User: The target is an ABM domain-containing protein from the Terrabacteria group: MVTEVAIFIALPGKEEELGQGIIQGIEFIRQHPECISANATRCLEKPGRYMLSVVWSSLEAHVNDFRNSALFAQWRAPINGLFEEKPEVYHYQAY

The starting design is a 92-residue minibinder: SLEEFRRKAEQITNNLIKLLIEVTKQYIQSVEKAIESGKSSSKEDGLKEAIKNTKKFVAAVVILIEGFIEQMETAIREALGLPPPKDSKKNQ

Where do they meet?

Reply: The binder's two helices lie against a mostly helical patch of the target that includes Ser69, Ala70, Ala73, Gln74, Arg76, Ala77 and Asn80, with Gln24 alongside. All structures and effects of substitutions here come from computational predictions, not measurements.

User: What does L64Y do in the binder's second helix?

Reply: L64Y is predicted to be strongly deleterious. Binder Leu64 rests against target Ala73, whereas the tyrosine design has no reliable placement on the target. The larger ring probably lacks room there. The starting design remains the reference, the best so far and the basis for the next design.

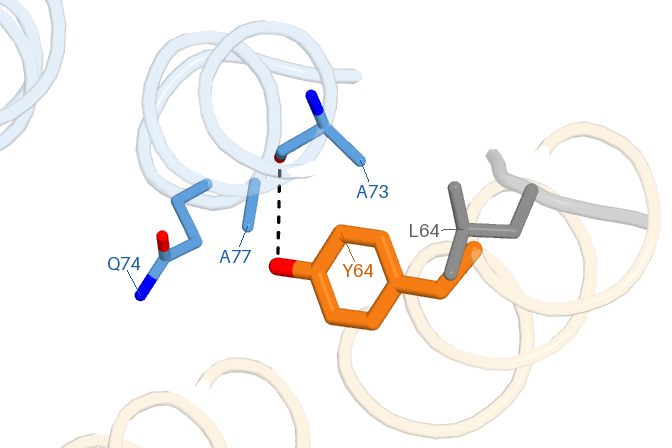
L64Y near target Ala73, Gln74 and Ala77, with the old side chain gray, the new one orange and target residues blue. Only one of the repeated predictions is pictured each time, with dashes for its possible hydrogen bonds; some don't hold up in repeat predictions, and the text doesn't count them.

User: What about V23A/A59M/A60W/I63M, across both helices?

Reply: This design comes out far behind in the prediction and is set aside. In the reference, binder Val23 touches target Ala70 and Gln74, while binder Ala59, Ala60 and Ile63 together cover target Ala73, Arg76, Ala77 and Asn80. No dependable complex emerges after the substitutions. Enlarging two alanines could crowd the interface, but no single change can be blamed.

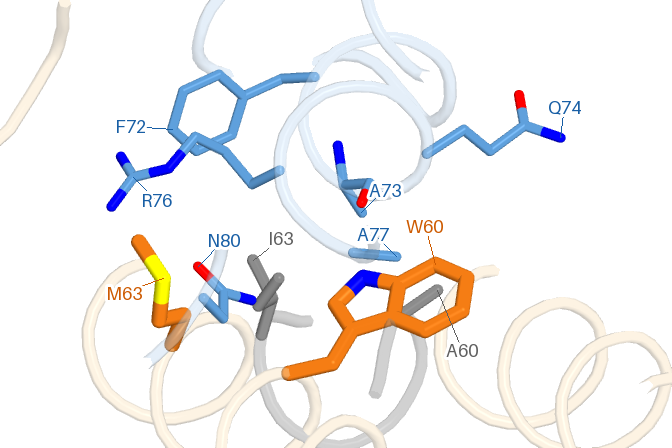
I63M and A60W with target Phe72, Ala73, Gln74, Arg76, Ala77 and Asn80.

User: And I63M alone?

Reply: I63M is predicted to impair binding severely, so isoleucine stays. Binder Ile63 nestles among target Ala73, Arg76, Ala77 and Asn80, and methionine is enough to leave the binding mode uncertain. A compact, branched side chain may fill this spot better than a long, flexible one.

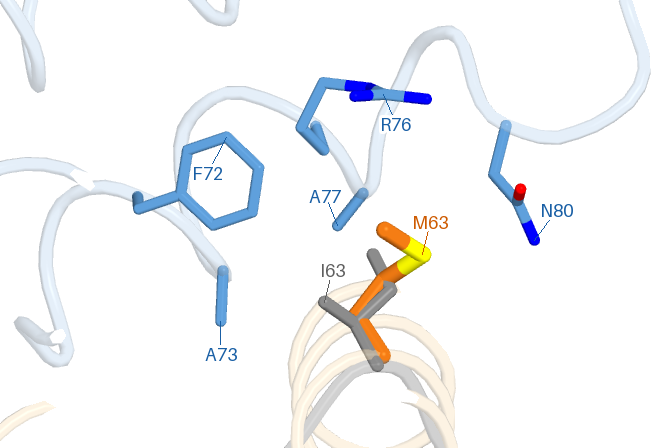
I63M among target Phe72, Ala73, Arg76, Ala77 and Asn80.

User: How does K52Y fare, earlier in the second helix?

Reply: K52Y is predicted to be beneficial and gives the new reference. Binder Lys52 only grazes target Gln24, whereas tyrosine both lies against it and forms a hydrogen bond. A ring tipped with a hydroxyl seems well suited to that amide. Elsewhere, binder Gln92 gains contact with target Phe8.

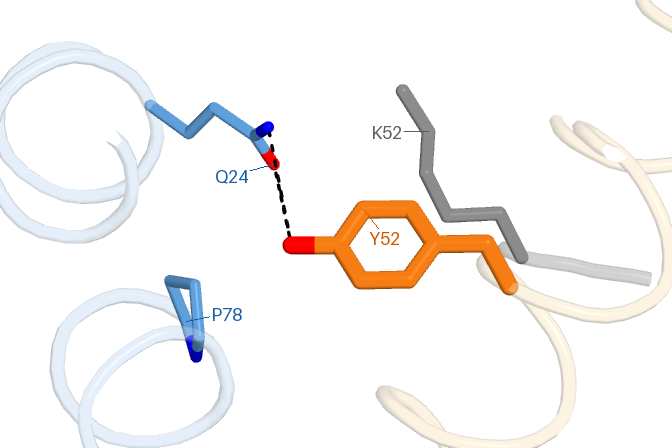
K52Y beside target Gln24 and Pro78.

User: What happens with Y52L?

Reply: Y52L comes out behind in the prediction. Leucine makes no consistent contact with the target, giving up both the packing and the hydrogen bond at target Gln24. Hydrophobicity alone is apparently insufficient here, and the reference keeps Tyr52.

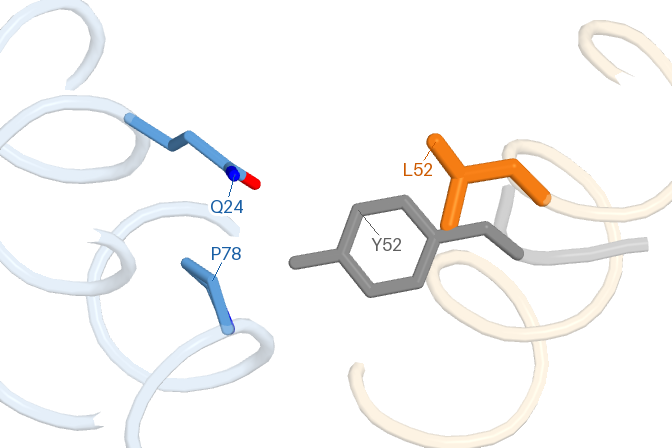
Y52L beside target Gln24 and Pro78.

User: What does E22L do in the first helix?

Reply: E22L is predicted to be highly deleterious, so glutamate is retained. Binder Glu22 leans on target Ala70, and with leucine the binder cannot be placed with confidence. Leucine could plausibly pack against alanine too, so that contact does not explain the loss.

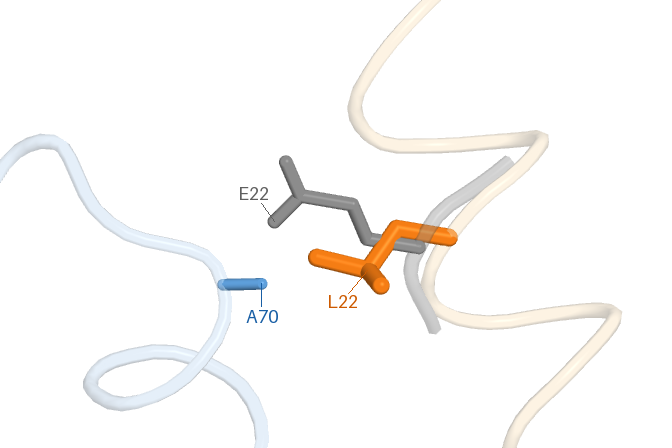
E22L near target Ala70, with the variant superimposed on the earlier design's pose.

User: And L19N, a helical turn away?

Reply: L19N is predicted to improve binding and joins the reference. Like leucine, binder Asn19 sits against target Ser69 and Ala70, but it adds hydrogen bonds to the backbone of target Asn68 and Ala70. Its amide probably satisfies backbone groups that leucine can only cover. Binder Asn15 also gains a hydrogen bond to the target's Asn68 backbone, and binder Lys56 settles against target Gln24.

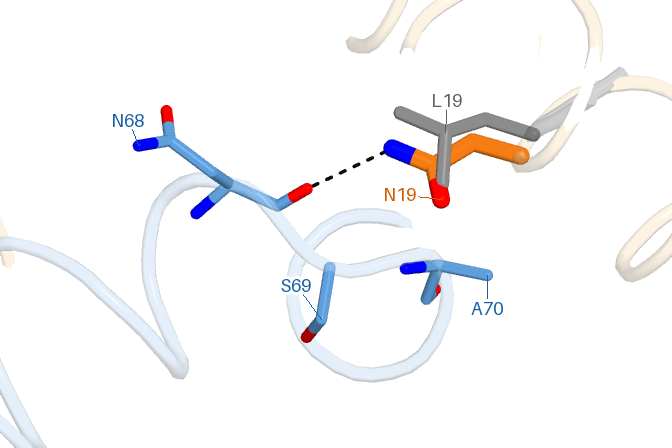
L19N with target Asn68, Ser69 and Ala70.

User: How does L64S compare?

Reply: L64S is predicted to be neutral, and the reference keeps Leu64. Serine only brushes target Ala73, where leucine packs. Binder Gln26 gains contact with target Phe28, while binder Lys56 and Gln92 lose their packing against target Gln24 and Phe8. Taken with the tyrosine design, this suggests that position 64 tolerates shrinking much better than added bulk.

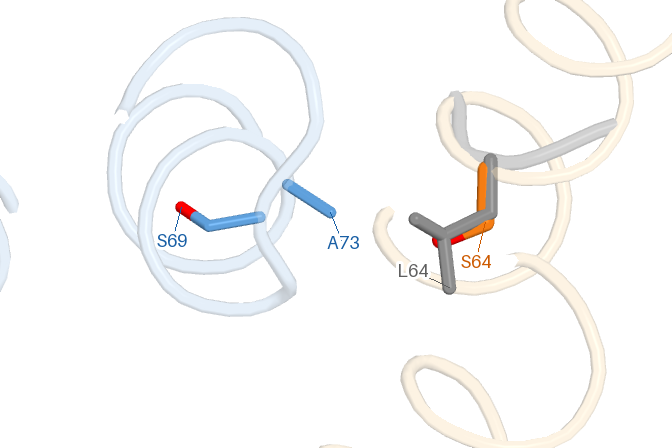
L64S near target Ser69 and Ala73.

User: What about A60L in the second helix?

Reply: A60L falls far behind in the prediction and is dropped. Binder Ala60 touches target Ala73; leucine reaches Gln74 as well, and the binder shifts. Although binder Ile63 gains contact with target Ala77, binder Glu22 and Val23 come away from target Ala70, and Val23 from target Gln74. The leucine may be levering the first helix off the surface.

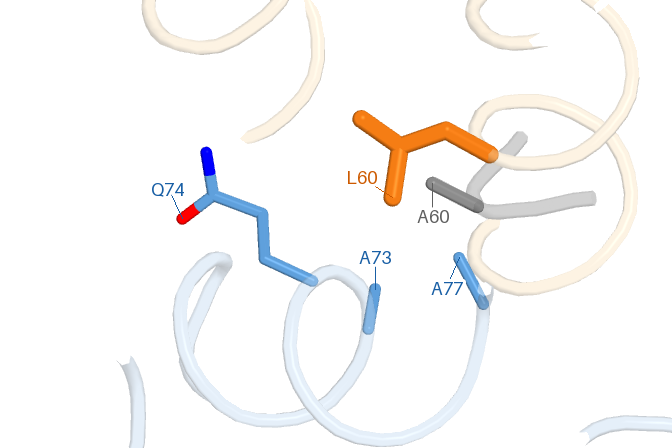
A60L facing target Ala73, Gln74 and Ala77.

User: What is the effect of N19S?

Reply: N19S is predicted to impair binding, so asparagine stays. Serine still touches target Ala70 but loses the contact with Ser69 and the hydrogen bonds to the target backbone. Binder Asn15 also loses its bond to target Asn68, and binder Gln92 leaves target Phe8. A short hydroxyl side chain seems unable to replace the amide, which offers separate donor and acceptor groups.

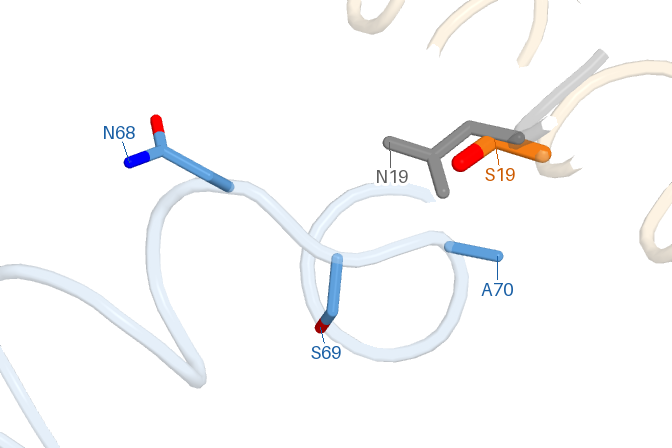
N19S with target Asn68, Ser69 and Ala70.

User: How does N15Q/Q26E/A60N/Q92F do, spanning both helices and the terminal loop?

Reply: The combination is predicted to be strongly deleterious, and the reference is unchanged. Binder Phe92 trades target Glu4 for a broader patch including Trp75, Phe83 and Pro87, while binder Glu26 and Asn60 both engage target Gln74. However, binder Gln15 lacks the bond to target Asn68, binder Asn19 loses its bond to target Ala70, and binder Lys56 leaves target Gln24. These losses may outweigh the new packing, though the responsible substitution is not isolated.

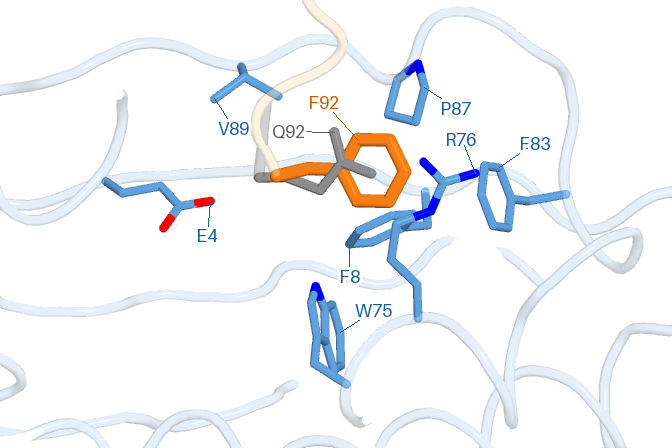
Q92F with target Glu4, Phe8, Trp75, Arg76, Phe83, Pro87 and Val89.

User: And K56L in the second helix?

Reply: K56L comes out ahead in the prediction and is carried forward. Binder Lys56 hydrogen-bonds to target Gln24 and touches Pro78, whereas leucine lies over target Ala77 and Pro78. This nonpolar pair likely suits a hydrocarbon side chain, and binder Tyr52 is still there to partner target Gln24.

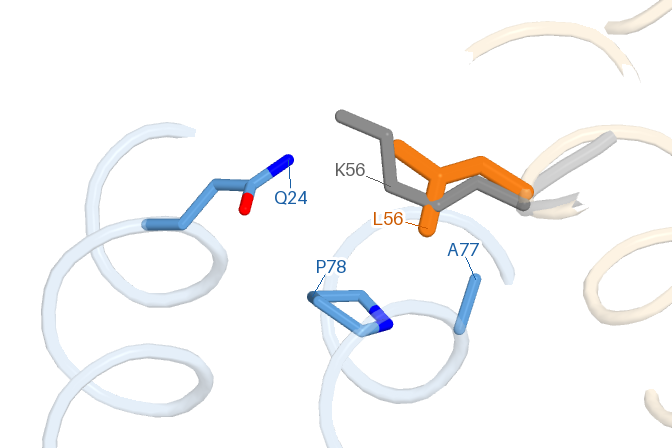
K56L near target Gln24, Ala77 and Pro78.

User: What does N91Q do in the terminal loop?

Reply: N91Q leaves the prediction essentially unchanged and is not adopted. Binder Asn91 skims target Arg67, and glutamine makes similarly faint contact with target Arg67 and Arg76. The extra length appears to find no firm partner.

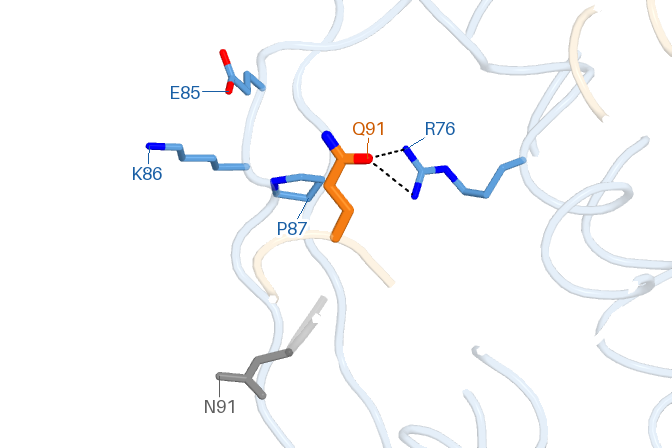
N91Q near target Arg76, Glu85, Lys86 and Pro87, with the old binder superimposed on the new pose.

User: And K90L next to it?

Reply: K90L is predicted to be neutral, so the reference stands. Binder Lys90 hardly touches target Val63 and Arg67, and leucine only grazes target Val89. A salt bridge appears between binder Glu70 and target Arg67, without a clear overall gain.

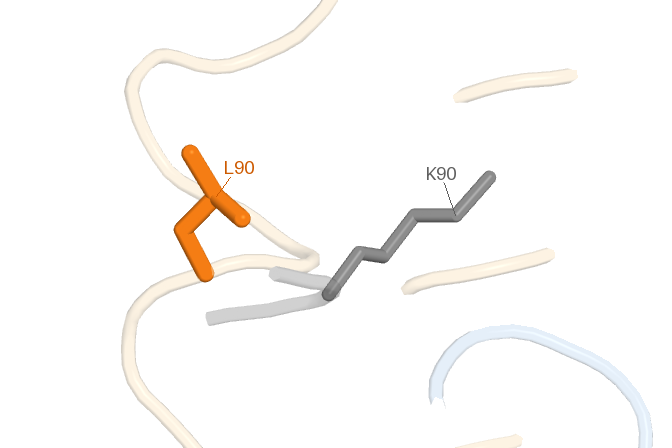
K90L with the old binder superimposed on the new pose and no target residue close enough to draw.

User: What about Q26S/Q71N/K90L/N91Q?

Reply: This set is predicted to improve binding and becomes the reference. In the first helix, binder Ser26 hydrogen-bonds to target Gln74, which glutamine only brushes in the preceding reference. In the second, binder Asn71 preserves glutamine's bond to target Asn68, while binder Leu90 and Gln91 remain peripheral. The serine bond is a plausible contributor, since each loop substitution is neutral alone, but the credit belongs to the group.

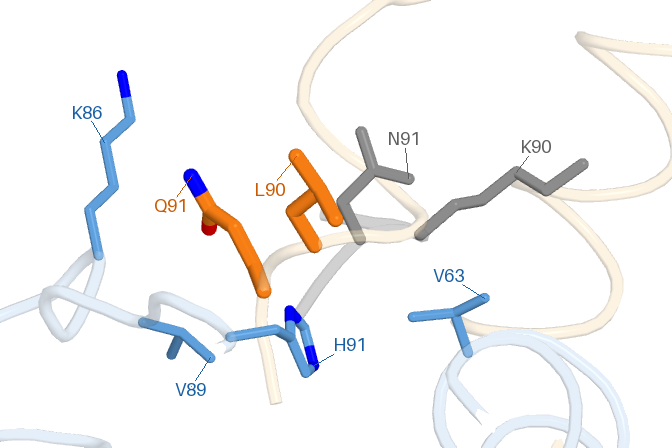
K90L and N91Q near target Val63, Lys86, Val89 and His91, with the old binder superimposed on the new pose.

User: How does A60T/G67N/Q91N/Q92T fare?

Reply: It comes out about level in the prediction and is not kept. Binder Thr60 touches target Gln74 as well as Ala73, and binder Asn67 hydrogen-bonds to target Arg67 and Asn68, where glycine has no lasting contact. Binder Asn91 stays marginal, while Thr92 exchanges target His62 for Ala6, Phe8 and Val89 and bonds through its backbone to target Arg76. Added contacts need not improve a design, and gains and costs could be cancelling here.

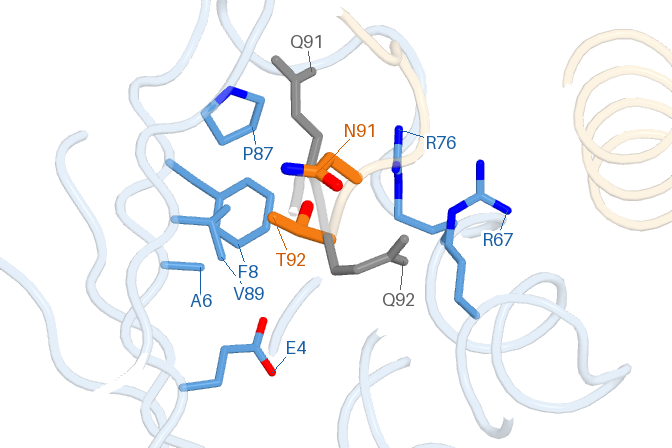
Q92T and Q91N with target Glu4, Ala6, Phe8, Arg67, Arg76, Pro87 and Val89.

User: What happens with A60F?

Reply: A60F is predicted to be deleterious, so alanine stays. The ring extends beyond target Ala73 to Gln74 and Ala77, and binder Ile63 also gains contact with target Ala77. These contacts do not explain the decline, though crowding is plausible. Phenylalanine costs less than the smaller leucine does in an earlier reference, so size is probably only part of the reason.

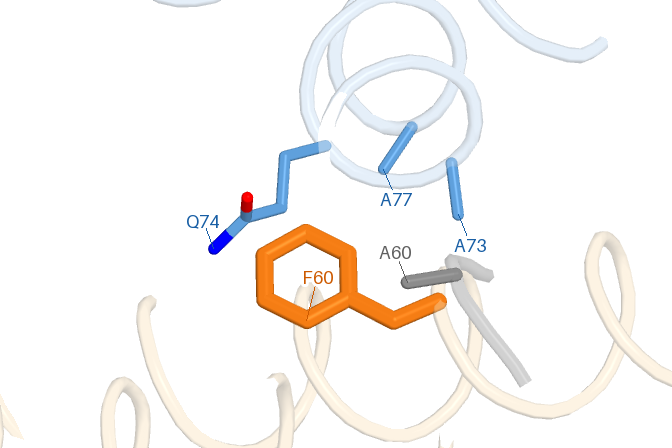
A60F facing target Ala73, Gln74 and Ala77.

User: Which design is best overall?

Reply: The design carrying L19N/Q26S/K52Y/K56L/Q71N/K90L/N91Q comes out far ahead of the start in the prediction, with a confidently modelled interface. Its sequence is: SLEEFRRKAEQITNNLIKNLIEVTKSYIQSVEKAIESGKSSSKEDGLKEAIYNTKLFVAAVVILIEGFIENMETAIREALGLPPPKDSKLQQ

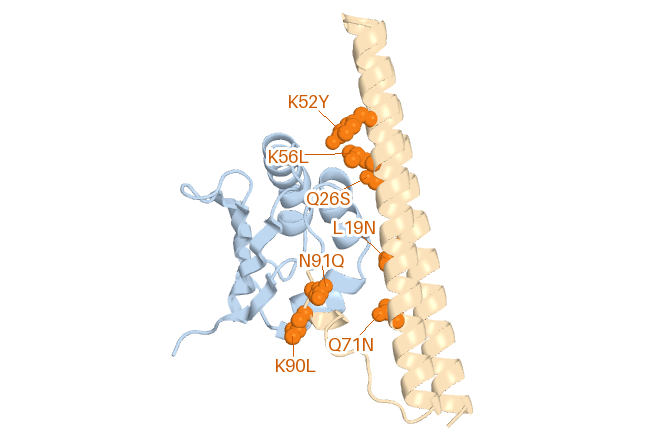
The whole final complex, with the target pale blue, the binder pale orange and side chains that differ from the start as orange spheres.

User: What does this target want from a binder?

Reply: The predictions favor compact nonpolar side chains over target Ala70, Ala73, Ala77 and Pro78, supplied by binder Val23, Leu56, Ala59, Ala60 and Ile63. Around that core, they favor well-placed hydrogen bonding groups: an asparagine at binder position 19 for the target backbone at Asn68 and Ala70, and a tyrosine at position 52 for target Gln24. Binder Asn15, Ser26, Glu70 and Asn71 add polar contacts, although their individual value is untested.

On the binder, the predictions argue against leucine or phenylalanine at 60, tyrosine at 64, methionine at 63, serine at 19, and leucine at 22 or 52. They tolerate serine at 64 and the single substitutions at loop positions 90 and 91. Overall, they favor keeping both helices closely seated, with their polar contacts intact, over adding bulk to touch more of the target.